# A helical minibinder against a Nitrospirota oxidoreductase

An arginine stood out at the edge of this binding site, salt-bridged to acidic side chains of the starting binder. Beyond it lay a helix rich in leucine, isoleucine and methionine, flanked by strands and charged loops. The target was the Gfo/Idh/MocA-like oxidoreductase N-terminal domain-containing protein from a Nitrospirota bacterium.

Target sequence: MADIVKVAIVGCGRTGQPLLKELKKHKYIKVVGVADINEKSPGMQFAKKSRIPATKNFMDLAKKGRNVDMIIDVSGNKKVRDTLKKYYKKTKNTHTIIVHELIVRLIMSMSQRLGKLTKTYHPNIKGI

The 64-residue minibinder met it through helices 2 and 3 and the loop between them.

Starting binder: MESKGFRELAEFLKENGLDEDFKDEIEMFRRLLESDDYEDEAEVDRVVEIMGTMLRNRVEEARS

This is the structural model for those sequences.
């Protein structure tokens, strides 16, 4: 049985667009919102075309509360992470995790390799 | 402190013969989650649990 992981992305420009595209390839991941101050960035335009809610204000994503399992900080701005932590503490949200982009990219890299290794053997994952 | 999530992830990878394939990635994970940004053990466990869910779903999808 597979669980759906609901994710939101803060920072969806040139750097965030490839991450968004990669996440959408996984049927067990639902991107419930993206935020970037530049509404015209490629990632924001892609999100709109994909019917993913898009906002200039990352706090709109935080207001989704526990409906978001993971909020991904692609901004590299410590102030973003600190603000989100304060908000979740104030609203007693102990469910939503805040992760750096690098952590997510590592997970996605492992996910891709894991899928290839599994397909190669078909019945089971076996290495040499 | 030893995380339940990490133990379960390590066991999953080992059971599937993938622990050596992902050794470096797991170590990088550990270092990232030991940073000052992740001081709360419960937060670390939840990050690792979500990571594990995503990877387990990937294996199930690939096997179907």
């Amino acid at each position: 049985m597979a669980d759906i992981v609901k994710v939101a992305i803060v920072g969806c420009g040139r750097t965030g667009q490839p991450l968004l595209k990669e996440l959408k390839k996984h049927k067990y991941i639902k991107v419930v919102g993206v935020a970037d101050i530049n509404e015209k960035s490629p990632g924001m335009q892609f999100a709109k075309k994909s019917r993913i809610p898009a906002t200039k204000n990352f706090m709109d994503l935080a207001k989704k509360g526990r409906n978001v399992d993971m909020i991904i900080d692609v901004s590299g701005n410590k102030k973003v992470r600190d603000t989100l932590k304060k908000y979740y503490k104030k609203t007693k949200n102990t469910h939503t995790i805040i992760v750096h982009e690098l952590i997510v990219r590592l997970i996605m890299s492992m996910s891709q390799r894991l899928g290839k290794l599994t397909k190669t053997y078909h019945p089971n994952i076996k290495g040499i | 402190m030893e995380s339940k999530g990490f133990r379960e992830l390590a066991e999953f990878l080992k059971e599937n013969g993938l622990d050596e394939d992902f050794k470096d990635e797991i170590e990088m994970f550990r270092r990232l989650l030991e940073s000052d940004d992740y001081e709360d053990e419960a937060e670390v466990d939840r990050v690792v649990e979500i990571m594990g869910t995503m990877l387990r779903n990937r294996v199930e999808e690939a096997r179907s």

All structures and effects on binding here were computed predictions, not measurements. Each round mutated the current lead, initially the starting binder.

## Helix 2 and the target's hydrophobic helix

Round 1 introduced D36F at the end of helix 2, and the modelled interaction got much stronger. Asp36 had made no consistent contact, whereas Phe36 lay against target His100, Leu102 and Ile103 and hydrogen-bonded through its backbone to target Arg81. A ring probably suited this largely nonpolar patch better than a carboxylate, although contacts also shifted elsewhere. The mutant became the current lead.

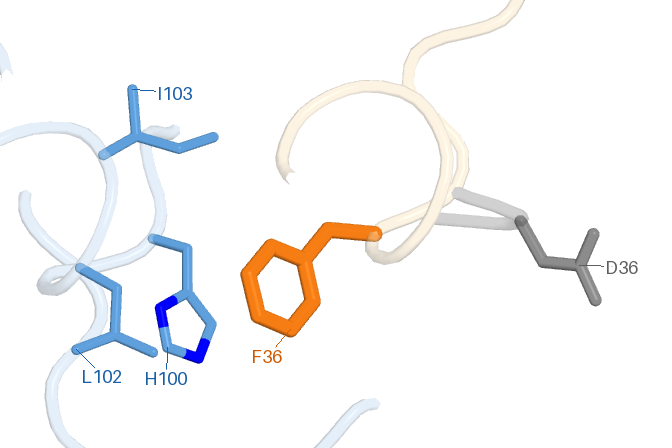
D36F beside target His100, Leu102 and Ile103 (blue), with the old side chain gray, the new one orange and the old binder laid onto the new pose. Each close-up shows one of several predicted models, with close polar atoms joined by dashes; the description keeps to bonds found in a majority of the models.

In round 2, F22L/G52L/N57E was predicted to impair binding severely. On helix 2, Phe22 had covered target Met110, Arg113, Leu114 and Leu117, and leucine no longer reached Met110. On helix 3, Glu57 kept target Tyr28 but lost the asparagine's hydrogen bond to the backbone of target Asp3, whose charge may also have repelled it. Leu52 found no lasting partner. No single mutation could be blamed, and the set was dropped.

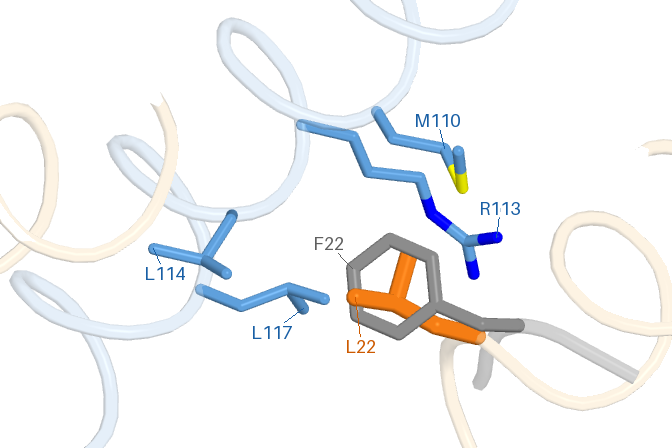
F22L with target Met110, Arg113, Leu114 and Leu117.

Round 3 tried F29W in helix 2, which left the design far less likely to bind, by the model. Phe29 had rested on target Ile103 and Leu106; with tryptophan, the binder could not be placed reliably. The larger ring may not have fitted between the helices, but there were no dependable contacts to confirm that. Phe29 stayed.

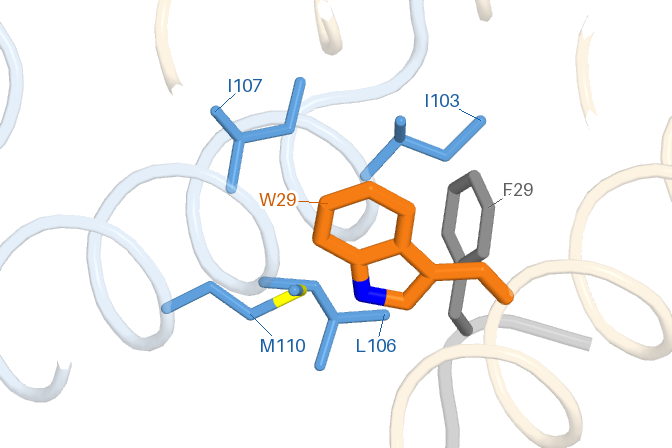
F29W with target Ile103, Leu106, Ile107 and Met110.

## Helix 3 and the target's N-terminal region

M54L, in round 4, was expected to help binding. From the middle of helix 3, Met54 had touched target Ile107, while Leu54 settled against target Val5, Tyr28 and Ile29. The branched end of leucine seemed to match this hydrophobic cluster better than the flexible methionine chain. M54L was carried forward.

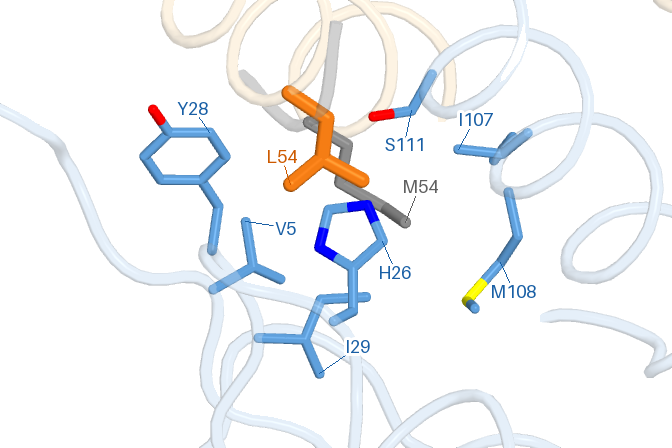
M54L with target residues including Val5, Tyr28, Ile29 and Ile107.

Round 5 combined S35M/M51A/T53R and was predicted to improve binding. Thr53 had only grazed target Asp3 and Val5. Arg53 packed against both, formed salt bridges with target Asp3 and Asp69, and hydrogen-bonded to the backbone of target Ile4. Nearby, Ala51 kept the methionine's contact with target Ile107 but gave up Met110, while position 35 on helix 2 stayed off the target. A long cation between two acids was the most plausible source of the gain, though it was never tested alone. All three mutations entered the current lead.

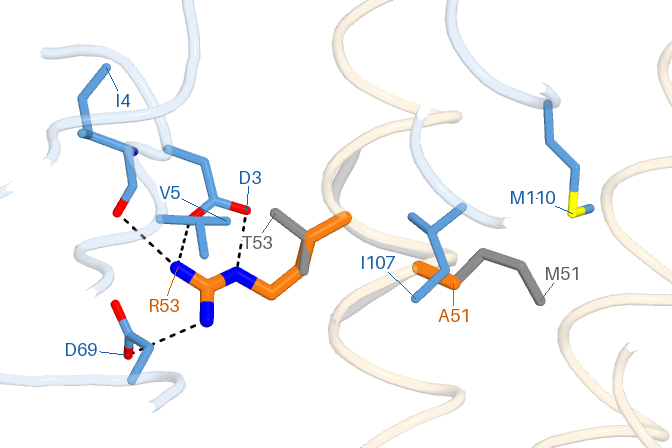
T53R and M51A with target Asp3, Ile4, Val5, Asp69, Ile107 and Met110.

With L55I in round 6, the modelled interaction got weaker. Leu55 on helix 3 had lain against target Met110, Ser111 and Leu114, and isoleucine lost Ser111. The two side chains are equally large, so branching closer to the backbone probably spoiled the fit or suited the helix less well. Leucine was retained.

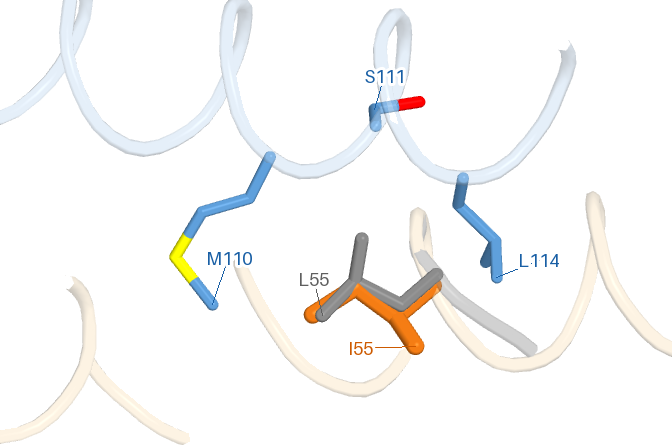
L55I with target Met110, Ser111 and Leu114.

## The end of helix 2 and the central face

Round 7 brought L32Q/F36G, a pair expected to hurt binding badly. Leu32 had packed against target Ile103 and Leu106, which glutamine merely brushed. Gly36 kept none of the phenylalanine's contacts with target Arg81, His100, Leu102 and Ile103. Stripping nonpolar cover from this patch was the likely cause, and glycine may also have loosened the helix end. Neither mutation was kept.

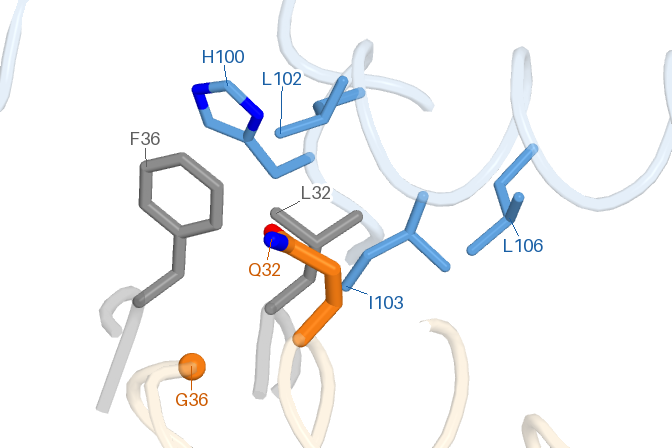
L32Q and F36G with target His100, Leu102, Ile103 and Leu106.

After F36L in round 8, the design was about as likely to bind as before, by the model. Leu36 lost target Leu102 but preserved the packing on His100 and Ile103 and the backbone hydrogen bond to Arg81. Apparently a sizeable hydrophobe sufficed here, aromatic or not. The current lead kept Phe36.

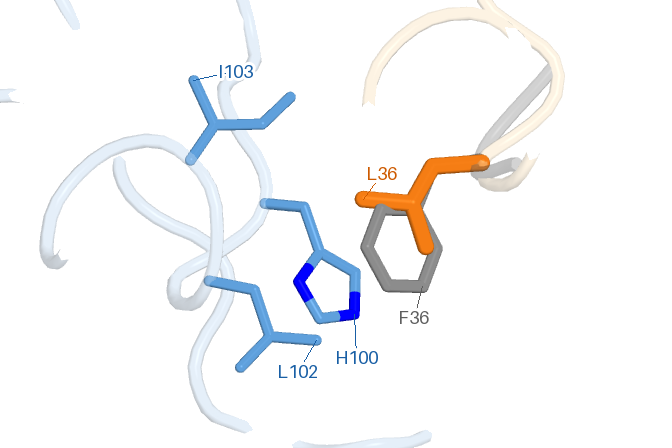
F36L with target His100, Leu102 and Ile103.

Round 9 put I50W/A62L into helix 3, and the modelled interaction got much weaker. Ile50 had touched target Met70, and tryptophan added target Val5, Val104, Ile107 and Met108. Leu62 added target Leu114 and Gly115 to the alanine's contact with Thr118. The extra packing did not explain the result, though binder Arg53 lost its hydrogen bond to target Ile4, so the bulk may have displaced the helix. The pair was discarded.

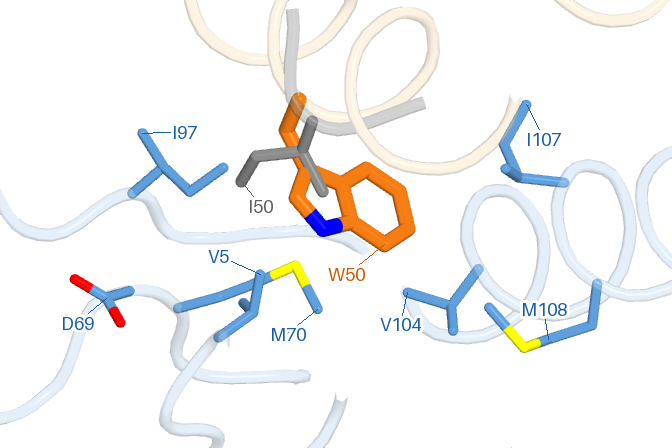
I50W with target residues including Val5, Met70, Val104, Ile107 and Met108.

E15A/L32E, in round 10, was predicted to impair binding sharply. Position 15 on helix 1 hardly met the target in either form. Glu32 kept target Leu106 but traded Ile103 for Leu102, and binder Phe29 lost its hold on target Ile103 and Leu106. A charge on this greasy surface was the likelier culprit, consistent with the earlier glutamine, although neither was tried alone. The current lead was unchanged.

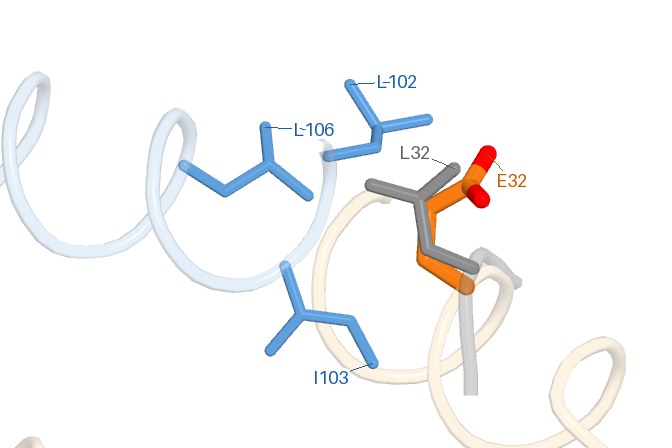
L32E with target Leu102, Ile103 and Leu106.

## Along the target helix and beside Tyr28

Round 11 paired F22L/D37Y and left predicted binding essentially unchanged. Leu22 held only target Leu114, giving up Met110, Arg113 and Leu117. In the binder's loop, Asp37 had bonded through its backbone to target Arg81; Tyr37 instead hydrogen-bonded to the backbone of target Ile98 and touched Ile103, while binder Tyr38 lost its bonds to the target backbone. Either leucine was tolerable at 22 or the new tyrosine compensated for it. Neither was adopted.

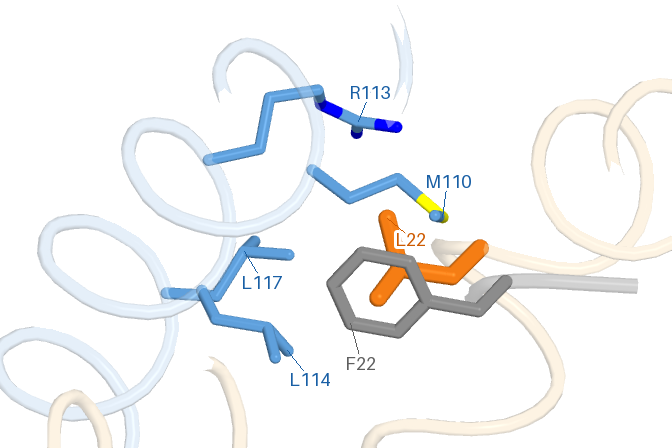
F22L with target Met110, Arg113, Leu114 and Leu117.

In round 12, A62Q was expected neither to help nor to hurt. Near the tip of helix 3, glutamine kept the alanine's contact with target Thr118 and added Lys119. This peripheral position seemed to have room for a longer polar side chain without rewarding it, and Ala62 remained.

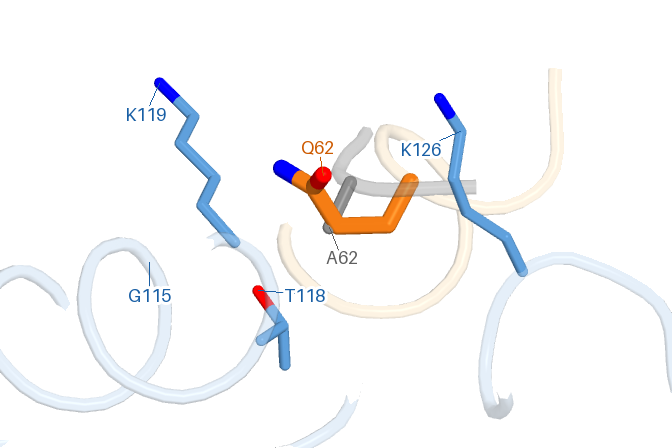
A62Q with target Gly115, Thr118, Lys119 and Lys126.

Round 13 tested R53L/L54V, and the design was less likely to bind, by the model. Leu53 still touched target Val5 but could not replace the arginine's salt bridges to Asp3 and Asp69 or its hydrogen bond to Ile4. Val54 kept target Tyr28 and exchanged Val5 and Ile29 for Ile107 and Met108. Lost charge pairing, shorter reach or both could account for the decline. Both mutations were set aside.

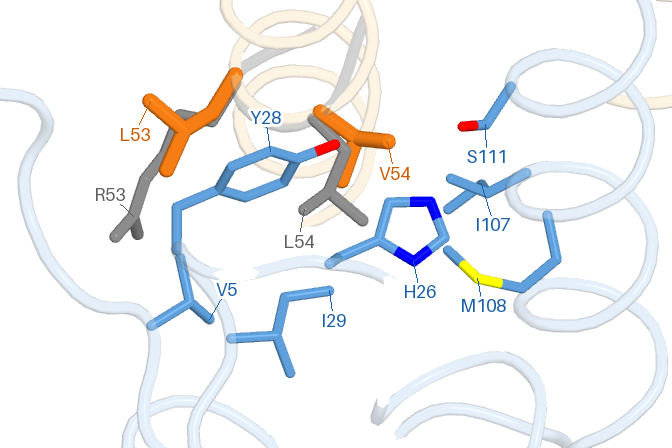
L54V and R53L with target residues including Val5, Tyr28, Ile29, Ile107 and Met108.

L33W/L54Y followed in round 14 and was predicted to impair binding greatly. Leu33 on helix 2 had touched target Ile103, and Leu54 had sat against target Val5, Tyr28 and Ile29. The mutant gave no trustworthy pose, so crowding by one or both rings was only a guess. Both leucines stayed.

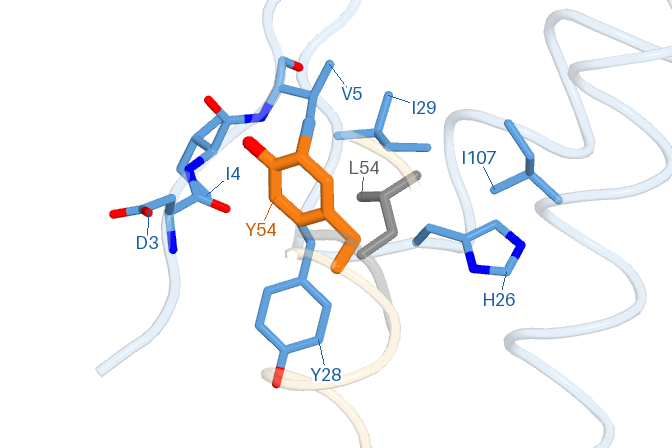
L54Y with target residues including Val5, His26, Tyr28 and Ile29.

Round 15 made the single mutation F22R, and the modelled interaction became far weaker. Arg22 still touched target Arg113 and Leu114 but lost the ring's contacts with Met110 and Leu117, and it brought a positive charge close to Arg113. Binder Asp21 also lost its backbone hydrogen bond to that arginine. Repulsion probably compounded the lost packing, and the mutation was rejected.

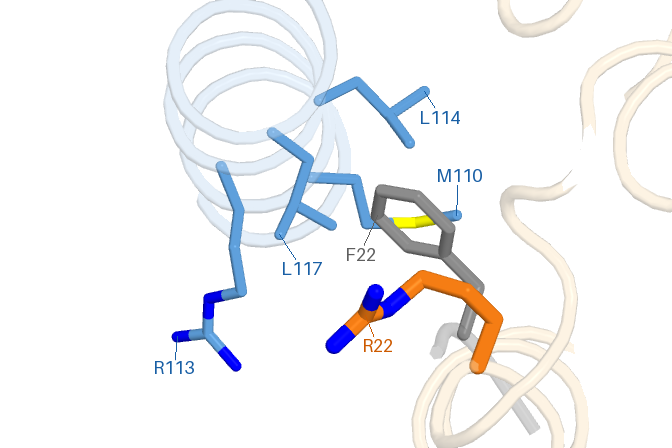
F22R with target Met110, Arg113, Leu114 and Leu117.

D21S/R58K, in round 16, had no appreciable effect on predicted binding. On helix 2, Ser21 preserved the backbone hydrogen bond to target Arg113 but lost the aspartate's contact with Leu117. On helix 3, Lys58 lay against target Ser111 and Leu114 without the arginine's hydrogen bonds to Ser111. Those bonds appeared dispensable in this setting. The current lead kept Asp21 and Arg58.

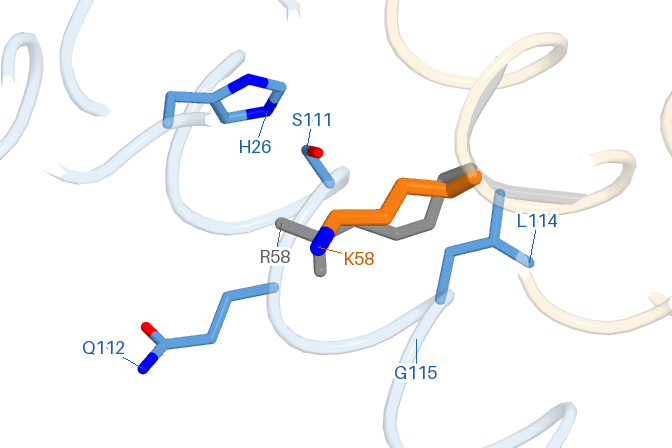
R58K with target His26, Ser111, Gln112, Leu114 and Gly115.

## Helix 3 over the target's strands

Round 17 introduced R46K/G52L, which made the design more likely to bind, by the model. Arg46 had hydrogen-bonded to target His95; Lys46 bonded instead to the backbone of target Thr94, and both packed against Ile97. Leu52, like the glycine before it, made no stable target contact. The contacts offered no clear explanation, but leucine favors a helix more than glycine does and may have steadied helix 3. Both mutations were carried forward. With F22L and G52L each now tolerated in another combination, suspicion for round 2 fell on N57E, though only indirectly.

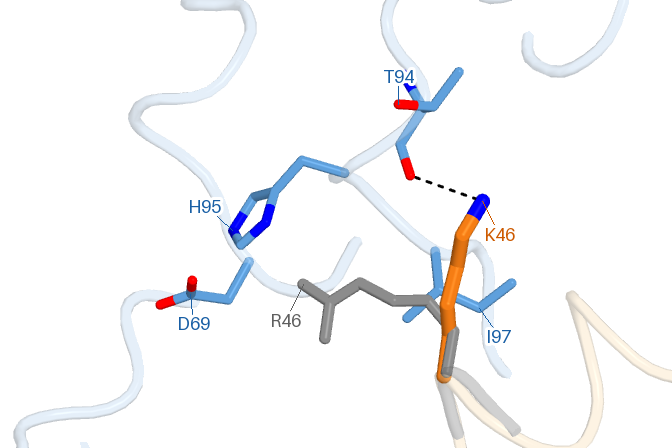
R46K with target Asp69, Thr94, His95 and Ile97.

In round 18, L54A was expected to hurt binding substantially. Alanine reached target Tyr28 but lost the leucine's contacts with Val5 and Ile29. As a lone mutation, it was good evidence that this cluster needed filling, and the earlier comparison with methionine suggested that shape mattered too. Leu54 was retained.

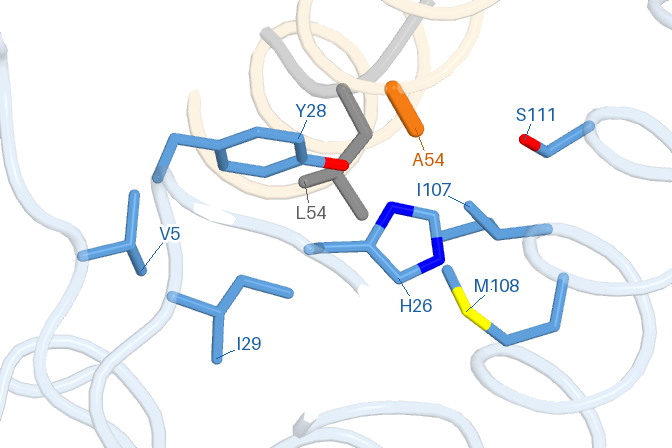
L54A with target residues including Val5, Tyr28 and Ile29.

With D21S/V47N in round 19, the modelled interaction got weaker. Ser21 kept the backbone bond to target Arg113 but lost the aspartate's contacts with Leu117 and Tyr121, including a hydrogen bond to the tyrosine. Val47 had sat on target Ile97 and Val99, which asparagine scarcely reached. Since D21S had been tolerated alongside R58K, a polar group over this nonpolar strand was the more probable cause, though the lost Tyr121 bond may have contributed. The pair was not kept.

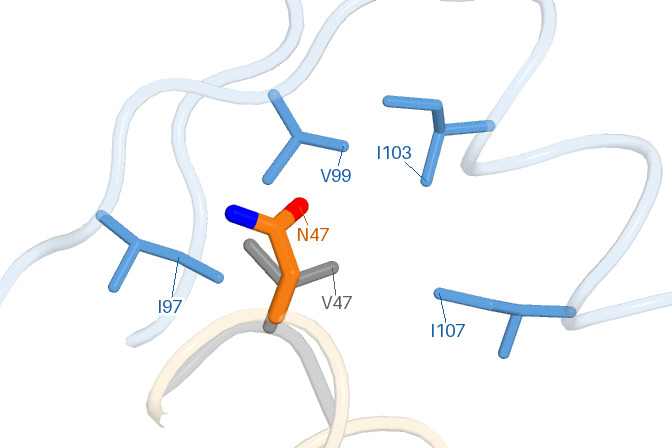
V47N with target Ile97, Val99, Ile103 and Ile107.

## The interface as a whole

The best design was the one from round 17, carrying S35M/D36F/R46K/M51A/G52L/T53R/M54L. By the model, it was far more likely to bind than the starting binder, and its interface was predicted with confidence.

Final binder: MESKGFRELAEFLKENGLDEDFKDEIEMFRRLLEMFDYEDEAEVDKVVEIALRLLRNRVEEARS

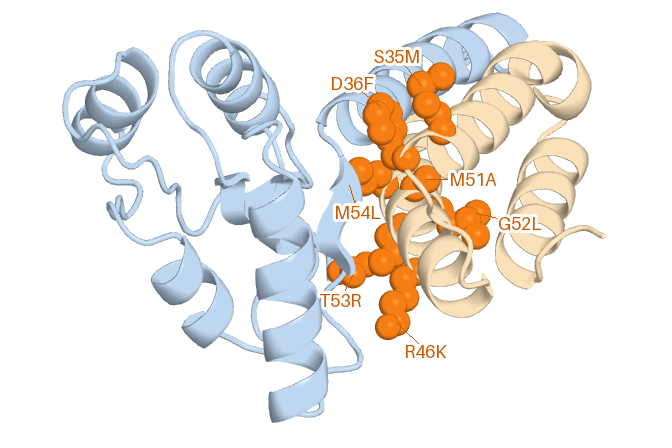
The whole final complex, with the target pale blue, the binder pale orange and side chains that differ from the start as orange spheres.

The predictions favored a nonpolar face on binder helix 2, with Phe22, Phe29 and Leu32 covering the target helix from Ile103 to Leu117, and phenylalanine or leucine at 36 over target His100 and Ile103. On helix 3, they favored leucine at 54 against target Val5, Tyr28 and Ile29, leucine over isoleucine at 55, and probably a small hydrophobe such as valine at 47. Support for the polar positions came only from combined mutations: arginine at 53 between target Asp3 and Asp69, asparagine at 57 by the backbone of target Asp3, and lysine at 46 together with leucine at 52.

The predictions disfavored a positive charge at binder position 22, tryptophan at 29 and alanine at 54. They also went against combinations that put polar side chains at 32 or 47, or large rings at 33, 50 or 54. Overall, the modelled target preferred hydrophobic side chains of closely matched size and shape, bordered by complementary charges, and added bulk could lower predicted binding even when it touched more of the surface.